Scientist: The target is the bacterial flagellar synthesis regulator FleN.
Target sequence: MDQASALRRLSRGMSREPVREASSHSTKLRGLAVASGKGGVGKTNTVANLALALSRMGKKALVFDADMGLGNIHILLGLVPRYTLQHVISGERSMQEILIKGPGGIDVLPAGSGARQYNDLNGEEMLILKTELEVLEEKYDYVLFDIGAGISNNVMYFCSAVEDTAIITSTEPTSFADAYAVMKVLSKEYDKREFKLIVNSVRKAGEGQEVYNRLSQVSDRFGLNIRIDYLGHIFADKSVPDAVRKQRLFTDIYPTSEASICIHNIAKTLIQTLSPSDIEWGRIFA
Starting minibinder, our first current lead: RRRRRRRRRLSRRERREARREALRAFVRANILSFFEKRGGDDDDLEEEIDELVDLAVDLDEDFEED

A model of the two together, with the target as the first chain:
Amino acid sequence: MDQASALRRLSRGMSREPVREASSHSTKLRGLAVASGKGGVGKTNTVANLALALSRMGKKALVFDADMGLGNIHILLGLVPRYTLQHVISGERSMQEILIKGPGGIDVLPAGSGARQYNDLNGEEMLILKTELEVLEEKYDYVLFDIGAGISNNVMYFCSAVEDTAIITSTEPTSFADAYAVMKVLSKEYDKREFKLIVNSVRKAGEGQEVYNRLSQVSDRFGLNIRIDYLGHIFADKSVPDAVRKQRLFTDIYPTSEASICIHNIAKTLIQTLSPSDIEWGRIFA
Amino acid sequence: RRRRRRRRRLSRRERREARREALRAFVRANILSFFEKRGGDDDDLEEEIDELVDLAVDLDEDFEED
Repeated sequence: MDQASALRRLSRGMSREPVREASSHSTKLRGLAVASGKGGVGKTNTVANLALALSRMGKKALVFDADMGLGNIHILLGLVPRYTLQHVISGERSMQEILIKGPGGIDVLPAGSGARQYNDLNGEEMLILKTELEVLEEKYDYVLFDIGAGISNNVMYFCSAVEDTAIITSTEPTSFADAYAVMKVLSKEYDKREFKLIVNSVRKAGEGQEVYNRLSQVSDRFGLNIRIDYLGHIFADKSVPDAVRKQRLFTDIYPTSEASICIHNIAKTLIQTLSPSDIEWGRIFA
Repeated sequence: RRRRRRRRRLSRRERREARREALRAFVRANILSFFEKRGGDDDDLEEEIDELVDLAVDLDEDFEED
């Protein structure tokens, strides 16, 4: 299965090999791996709403459902994908063939559910996904990877492969501790030195800053040698679970809610901070 | 002489301390389980975890007081 699927993928890939000009131009695609240590912190919802905010700011945004064994972006959006990233890995479909439209002009690369064999992707499977995504590079300004929770091999591969990583946490003590643990593993084992932080479900703005300050303090205390950039907070807002129950994005149906304003502000910051230096060519993969 | 006179109601301070200890144990168990999925602990990791847990619980208490 694995080797035969890889060979069929290569055969199809060769007939669709991308034609790229010299990469001396500024890159057009910026990737952000969005991870959390703890499940249930609102990561997928945050990713999807950020993508919509970027789209409304005139950017071409793609959401990559990187939770390959249990994808749920399509459930959040009320979409029924015919094909998923698992079909790309198997060689049955190209990544362009599985794209589906989300709200507000965002595109989505859906993962299937119940495919246990893809809970732990190997290097060849990761290379297939990378190669296929590079074919789409010119179509988008931003790719947001919705990473699974925890520190599985998939989480580590995506976070280490994508140039920028954002951690979503909350004010809950286990979420705080798990966020530190993810950054520790990525820094010590994969040499990741820079992280962005979003603090979800705060009661007031000061709570987000305090979580950021304490994570920075503990990372310094234990010598992780990392930089954490605070992207912002998202207020606890009843519009958020209400939109989820409706399978709609809260930035779409409640655009003036406090949470939606928070998402807008984070999206503005992302546009400013995801740009590479003028000297270095940005890629979705480092 | 009656056991009920020895079973006084917990003070506000005692309830806070009990909650802190329960939360500490819960957070610690969670983070230990998190690292066990990667195949065991470093010898120094346990001390690091204890300090991390204390900071997480302190942060939670600070938010409760606001």
Structures and verdicts alike are computed: each reflects how a structure prediction model rates that variant's interface, and nothing here is measured. The first candidate is V27G + L52F + F63I, with one change in helix 1 and two in helix 2. Is it a stronger binder than the current lead?

Colleague: No, it is predicted to be far weaker, so the lead stays. In the lead, Val27 touches the target's Pro173, and Leu52 lies against Phe176, Ala177, Tyr180 and Val218. Phe63 meets Thr171, Glu207, Glu210 and Val211, while its backbone hydrogen-bonds to Arg203. For the candidate, the model finds no placement it trusts, so there are no new contacts to read. Glycine's missing side chain probably costs something at 27, but the three changes can't be separated.

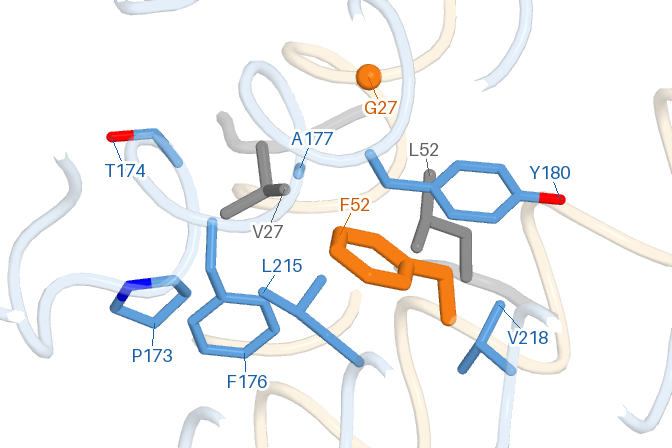
Binder changes V27G and L52F near target residues Pro173, Phe176, Ala177, Tyr180 and Val218, with old side chains gray, new ones orange and the target blue. Throughout, dashed lines are the polar contacts of just the one model drawn; the text counts only contacts that most of the models share.

Scientist: Next is F26D + E48W + L52G, again spanning both helices. Does it make the association less stable?

Colleague: Yes, much less stable, by prediction, and the lead is unchanged. Phe26 sits on Thr174 in helix 1. Glu48, in helix 2, hydrogen-bonds to Tyr180, forms a salt bridge with Lys184 and also touches Phe222. The candidate's position on the target is too uncertain to show what replaces these contacts. Tryptophan can't supply Glu48's negative charge, and glycine gives up Leu52's nonpolar side chain; either could contribute.

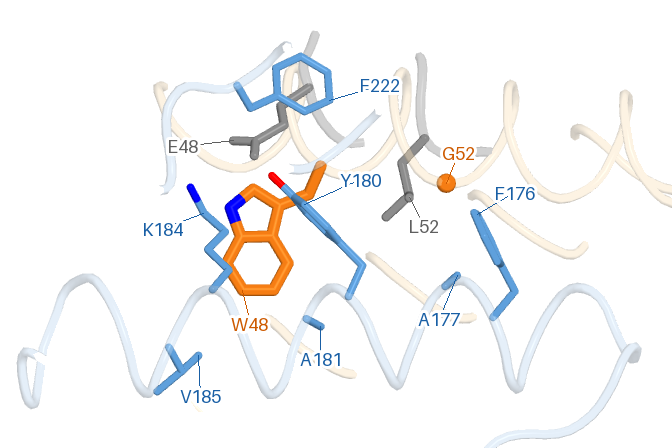
E48W and L52G laid onto the earlier design's pose, near target residues Phe176, Ala177, Tyr180, Lys184 and Phe222.

Scientist: A56L + D58E, both in helix 2. Tell me plainly whether it helps or harms binding.

Colleague: It harms it, and the predicted drop is large. The lead keeps Ala56, which nestles against Pro173 and Phe176, and Asp58, which only grazes Arg214. No reliable pose emerges for the candidate. Asp58 to glutamate keeps the charge, so the bulkier leucine at 56 may be the greater problem, though the pair isn't tested apart.

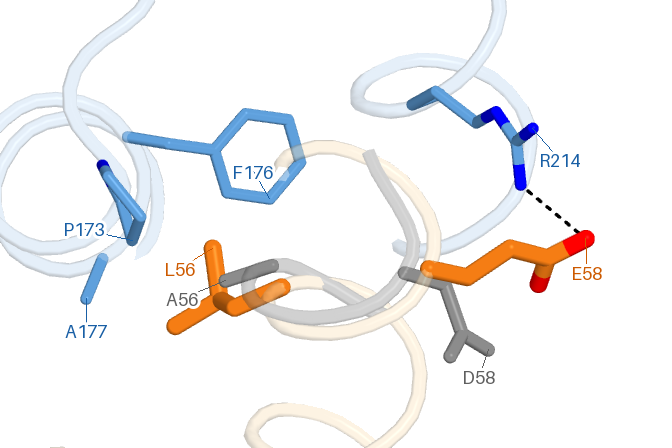
A56L and D58E near target residues Pro173, Phe176, Ala177 and Arg214.

Scientist: N30F + F35I + E48K, two changes in helix 1 and one in helix 2. Beneficial, detrimental or neutral?

Colleague: Detrimental, strongly so in the prediction; we keep the same lead. There, Asn30 touches Thr174 and hydrogen-bonds to Asp178, while Phe35 covers Ala181 and Lys184. The candidate's binding pose can't be trusted, so its contacts stay unknown. One likely factor is E48K, which swaps a partner for Lys184 for a like charge.

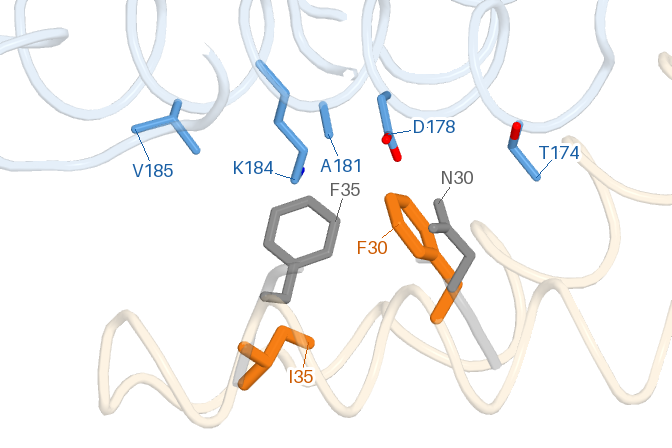
N30F and F35I laid onto the earlier design's pose, near target residues Thr174, Asp178, Ala181, Lys184 and Val185.

Scientist: F34D + E48F + F63Y. Is this variant predicted to bind the target more strongly?

Colleague: No, it appears to bind far more weakly, and the lead holds. Phe34, in helix 1, is surrounded by Gly37, Gly150, Ile151, Asp178, Ala181 and Val182. Once more the model can't place the variant with confidence. Aspartate at 34 would bring a negative charge close to Asp178, a plausible source of repulsion, but the helix 2 changes may matter too.

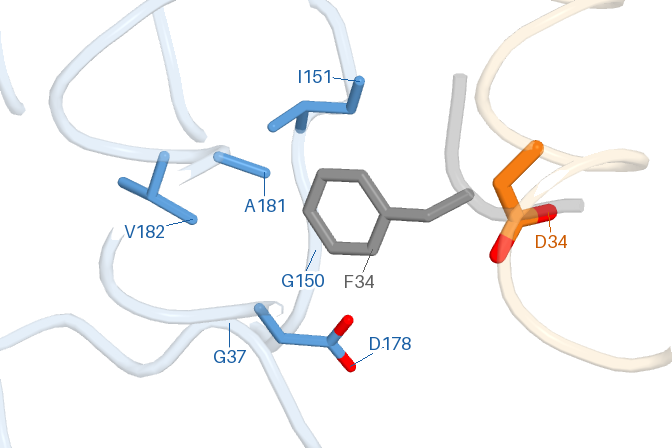
F34D laid onto the earlier design's pose, near target residues Gly37, Gly150, Ile151, Asp178, Ala181 and Val182.

Scientist: E48W + L59N, both in helix 2. Is that stronger than the current lead?

Colleague: No, much weaker, as predicted, so nothing carries forward. In the lead, Leu59 packs against Phe176, Glu210, Val211 and Arg214, and Glu48 keeps its bonds to Tyr180 and Lys184. The candidate gives no dependable interface to compare. Asparagine is more polar than leucine, which may suit Phe176 and Val211 poorly, while tryptophan again removes the charge at 48.

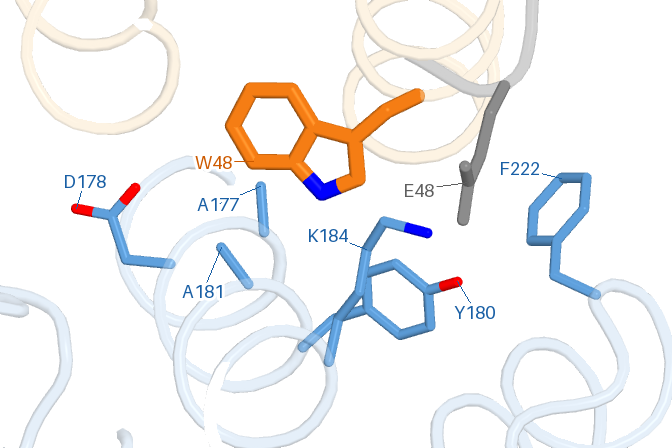
E48W laid onto the earlier design's pose, near target residues Tyr180, Ala181, Lys184 and Phe222.

Scientist: N30S + E51L, one change per helix. Does it make the association less stable?

Colleague: Yes, less stable by prediction, though not drastically, and the lead remains. This time the pose is readable. Ser30 keeps the hydrogen bond to Asp178 but loses Thr174. Glu51 touched only Phe222; Leu51 adds Val218 and Arg221. Nearby, Glu47 gains a salt bridge with Arg221 and contact with Phe222, and Leu55 reaches Phe176. That is more contact overall, so the contacts don't explain the result.

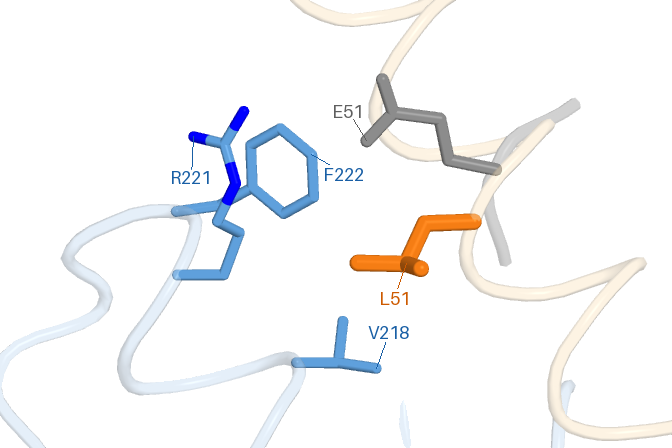
E51L near target residues Val218, Arg221 and Phe222.

Scientist: L55V alone, in the middle of helix 2. Does it help or harm binding?

Colleague: It helps, according to the prediction, and becomes the current lead. Leu55 touched only Val218. Val55 keeps that contact and adds Phe176 and Arg214. As the only change, it earns the credit; the smaller side chain probably fits this patch better.

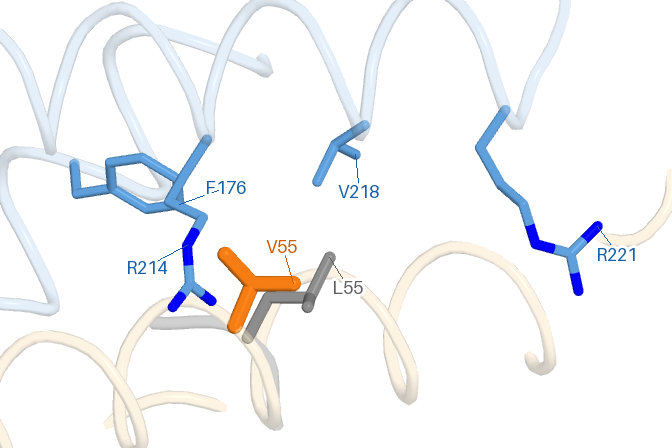
L55V near target residues Phe176, Arg214, Val218 and Arg221.

Scientist: On that lead, F35L + G39F, both toward the end of helix 1. Beneficial, detrimental or neutral?

Colleague: Beneficial, as predicted, so both changes carry forward. Leu35 keeps Phe35's contacts with Ala181 and Lys184. Gly39 had no steady contact, whereas Phe39 covers Lys184, Val185, Lys188 and Glu189. Binder Arg38 also touches Glu189 more closely. The large new side chain at 39 is the likelier source of the gain, but the pair was not split.

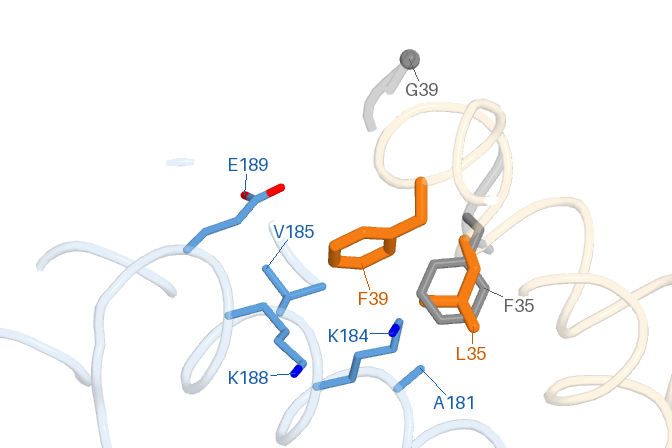
F35L and G39F near target residues Ala181, Lys184, Val185, Lys188 and Glu189.

Scientist: E64A, near the end of helix 2. Is it predicted to bind more strongly?

Colleague: No, it appears comparable, and the current lead stays. Glu64 only grazes Arg203, and Ala64 does the same. A negative charge near an arginine might sound valuable, but without steady contact it seems to add little here.

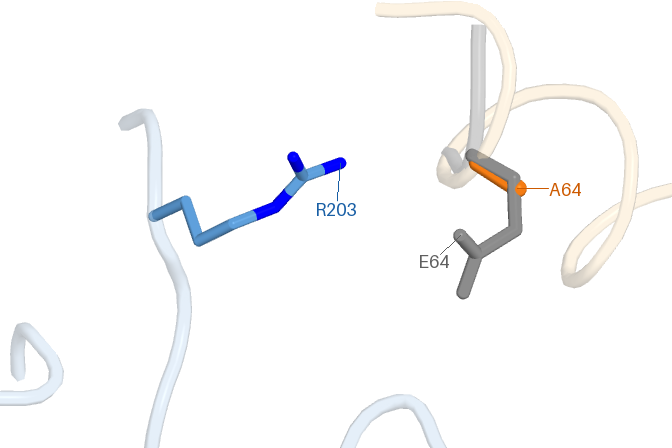
E64A near target residue Arg203.

Scientist: F34Y + L35K, neighbors in helix 1. Is this stronger than the current lead?

Colleague: No, far weaker in the prediction, so the lead keeps Phe34 and Leu35. Tyr34 gains a hydrogen bond to Asp178 and still touches Ile151, but loses Gly37, Gly150, Ala181 and Val182. Lys35 has no steady contact; its charge probably sits badly near Lys184. Phe39 shifts as well, trading Val185, Lys188 and Glu189 for Tyr180, Ala181 and a backbone hydrogen bond to Lys184.

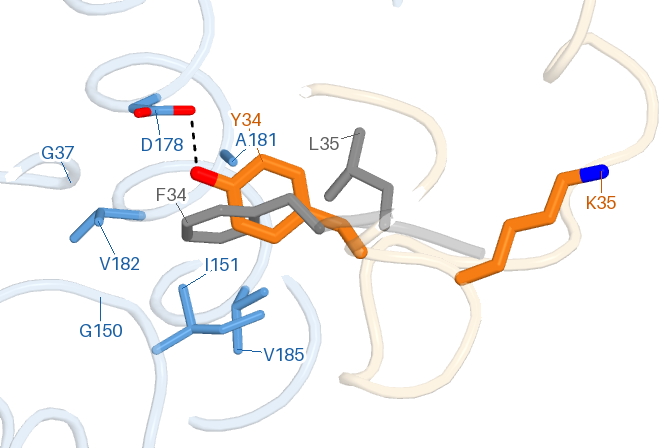
F34Y and L35K near target residues Gly37, Gly150, Ile151, Asp178, Ala181 and Val182.

Scientist: F26H + L59K + F63E. Does it make the association less stable?

Colleague: Yes, it is predicted to be less stable, and the lead stands. His26 merely brushes Thr174. Lys59 gains a salt bridge with Glu210 and still touches Arg214, but loses Phe176. Glu63 gives up Phe63's contacts with Thr171, Glu207, Glu210 and Val211, leaving only a light touch on Arg203. Repulsion from Glu207 and Glu210 is a reasonable suspect at 63, though all three changes arrive together.

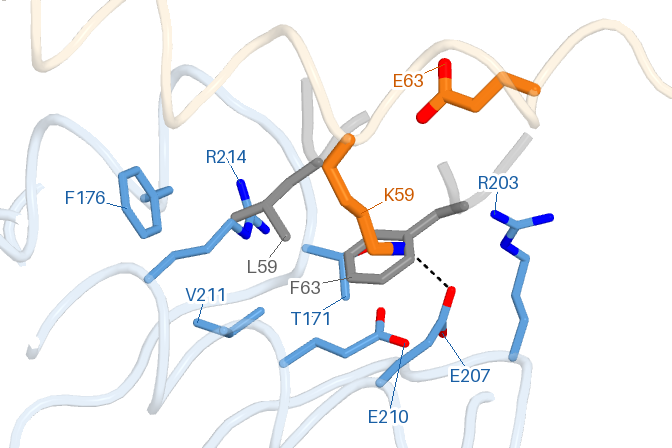
L59K and F63E near target residues Thr171, Phe176, Arg203, Glu207, Glu210, Val211 and Arg214.

Scientist: L23V + E48V + F63G. Does this help or harm?

Colleague: It harms binding, by prediction, and isn't carried forward. Val23 still touches Pro173. Val48 keeps Tyr180 and Phe222 but loses the hydrogen bond to Tyr180 and the salt bridge with Lys184, since valine has neither charge nor polar group. Gly63 only skims Arg203, and Phe34 loses Gly37, Gly150 and Val182. New salt bridges from Asp42 to Lys184 and Asp58 to Arg214, plus Glu51's contact with Val218, evidently don't compensate.

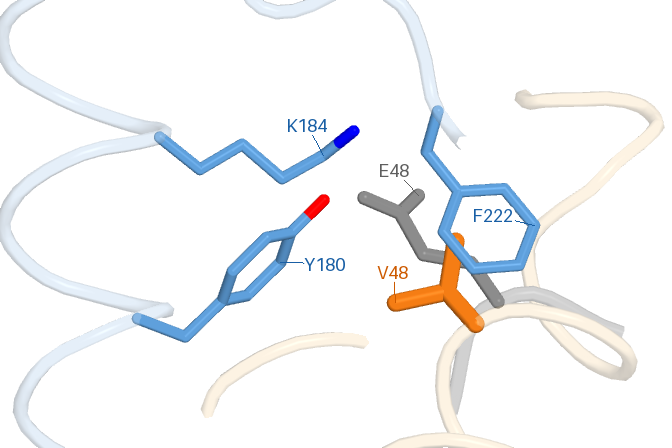
E48V near target residues Tyr180, Lys184 and Phe222.

Scientist: F34M + E47A + E65D. Beneficial, detrimental or neutral?

Colleague: Beneficial in the prediction; this becomes the current lead. Met34 keeps Ile151, Asp178 and Ala181 but drops Gly37, Gly150 and Val182. Ala47 loses Glu47's salt bridge with Arg221, and residue 65 has no steady contact either way. The listed contacts shrink, so they don't explain the gain, and no single change can claim it.

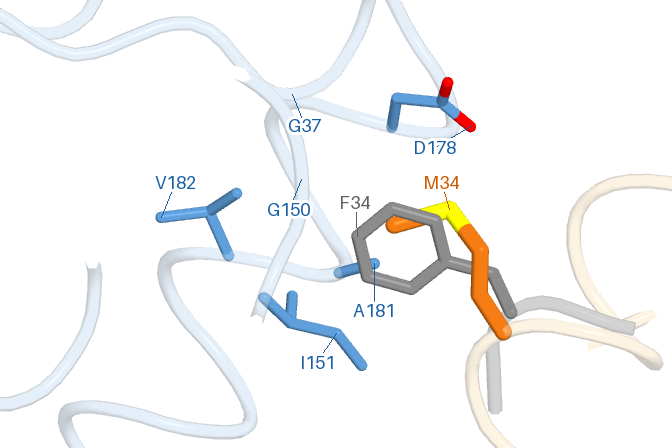
F34M near target residues Gly37, Gly150, Ile151, Asp178, Ala181 and Val182.

Scientist: L23D, early in helix 1. Is it predicted to bind more strongly?

Colleague: No, it looks comparable, and Leu23 stays in the lead. Asp23 loses the contact with Pro173, and Val55 no longer touches Arg214. With so little change in the prediction, Leu23's contact probably contributes little.

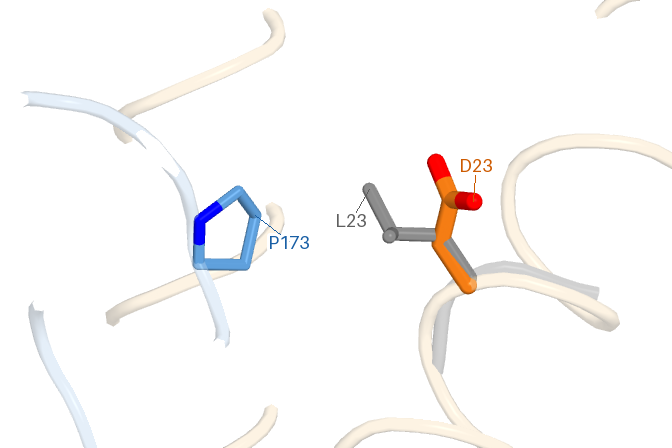
L23D near target residue Pro173.

Scientist: N30R + I31L + D62L. Is this stronger than the current lead?

Colleague: No, the prediction makes it equivalent, so the lead doesn't change. Arg30 exchanges Asn30's hydrogen bond for a salt bridge with Asp178 and adds Thr174. Leu31 keeps Ala177 but loses Ala181. Leu62 packs against Glu210, where Asp62 only grazed Arg214. Meanwhile, Leu52 swaps Phe176 and Ala177 for Val218, and Ala56 loses Phe176. Gains and losses may simply offset.

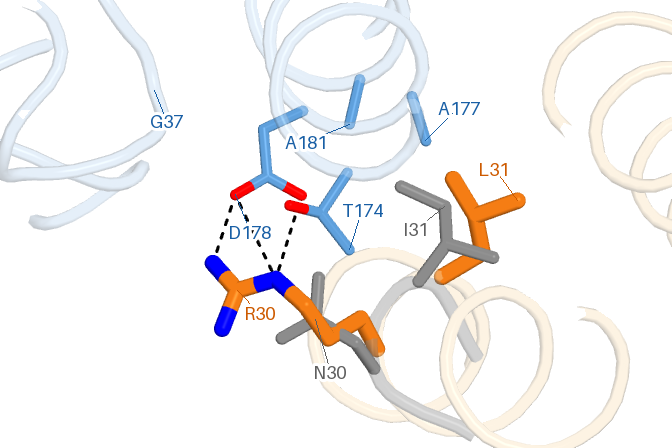
N30R and I31L near target residues Thr174, Ala177, Asp178 and Ala181.

Scientist: So which design is best overall?

Colleague: The one carrying L55V, F35L + G39F and F34M + E47A + E65D. It is predicted to bind far better than the start.
Best design: RRRRRRRRRLSRRERREARREALRAFVRANILSMLEKRFGDDDDLEAEIDELVDVAVDLDEDFEDD

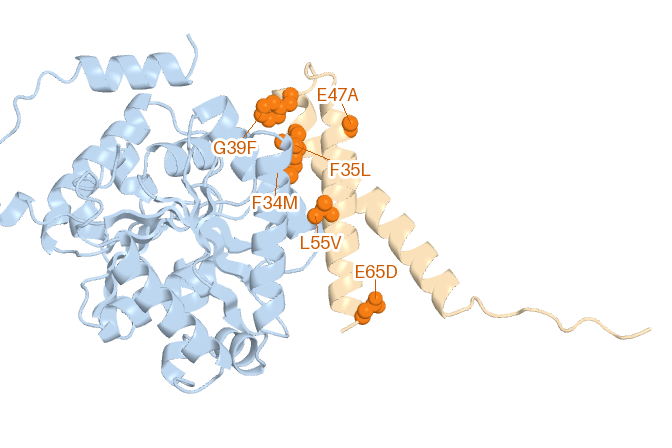
The whole complex, target pale blue and binder pale orange, with side chains that differ from the start as orange spheres.

Scientist: What does this target want from a binder?

Colleague: The predictions favor two helices with a nonpolar core and a few well-placed charges. In helix 2, Leu52, Val55, Ala56 and Leu59 meet Phe176 and its neighbors. Val55 has the clearest support, because it was tested alone. Keep 56 small, though the evidence against leucine there is shared with D58E.

Position 48 wants glutamate for Tyr180 and Lys184: tryptophan, lysine, phenylalanine and valine all appear in weaker candidates, always alongside other changes. With the same caveat, phenylalanine looks best at 63, where isoleucine, tyrosine, glutamate and glycine all coincide with losses.

In helix 1, position 30 should be able to pair with Asp178; asparagine does, and arginine looks tolerable. Favor nonpolar side chains at 34 and 35, where methionine and leucine serve the best design, and a large aromatic at 39. Arg38, never varied, pairs with Glu189.

Avoid positive charge beside Lys184 and negative charge beside Asp178 or the Glu207 and Glu210 pair. Positions 23 and 64 seem forgiving. And don't just count contacts: E51L came with more of them in a weaker candidate, F34M with fewer in a stronger one.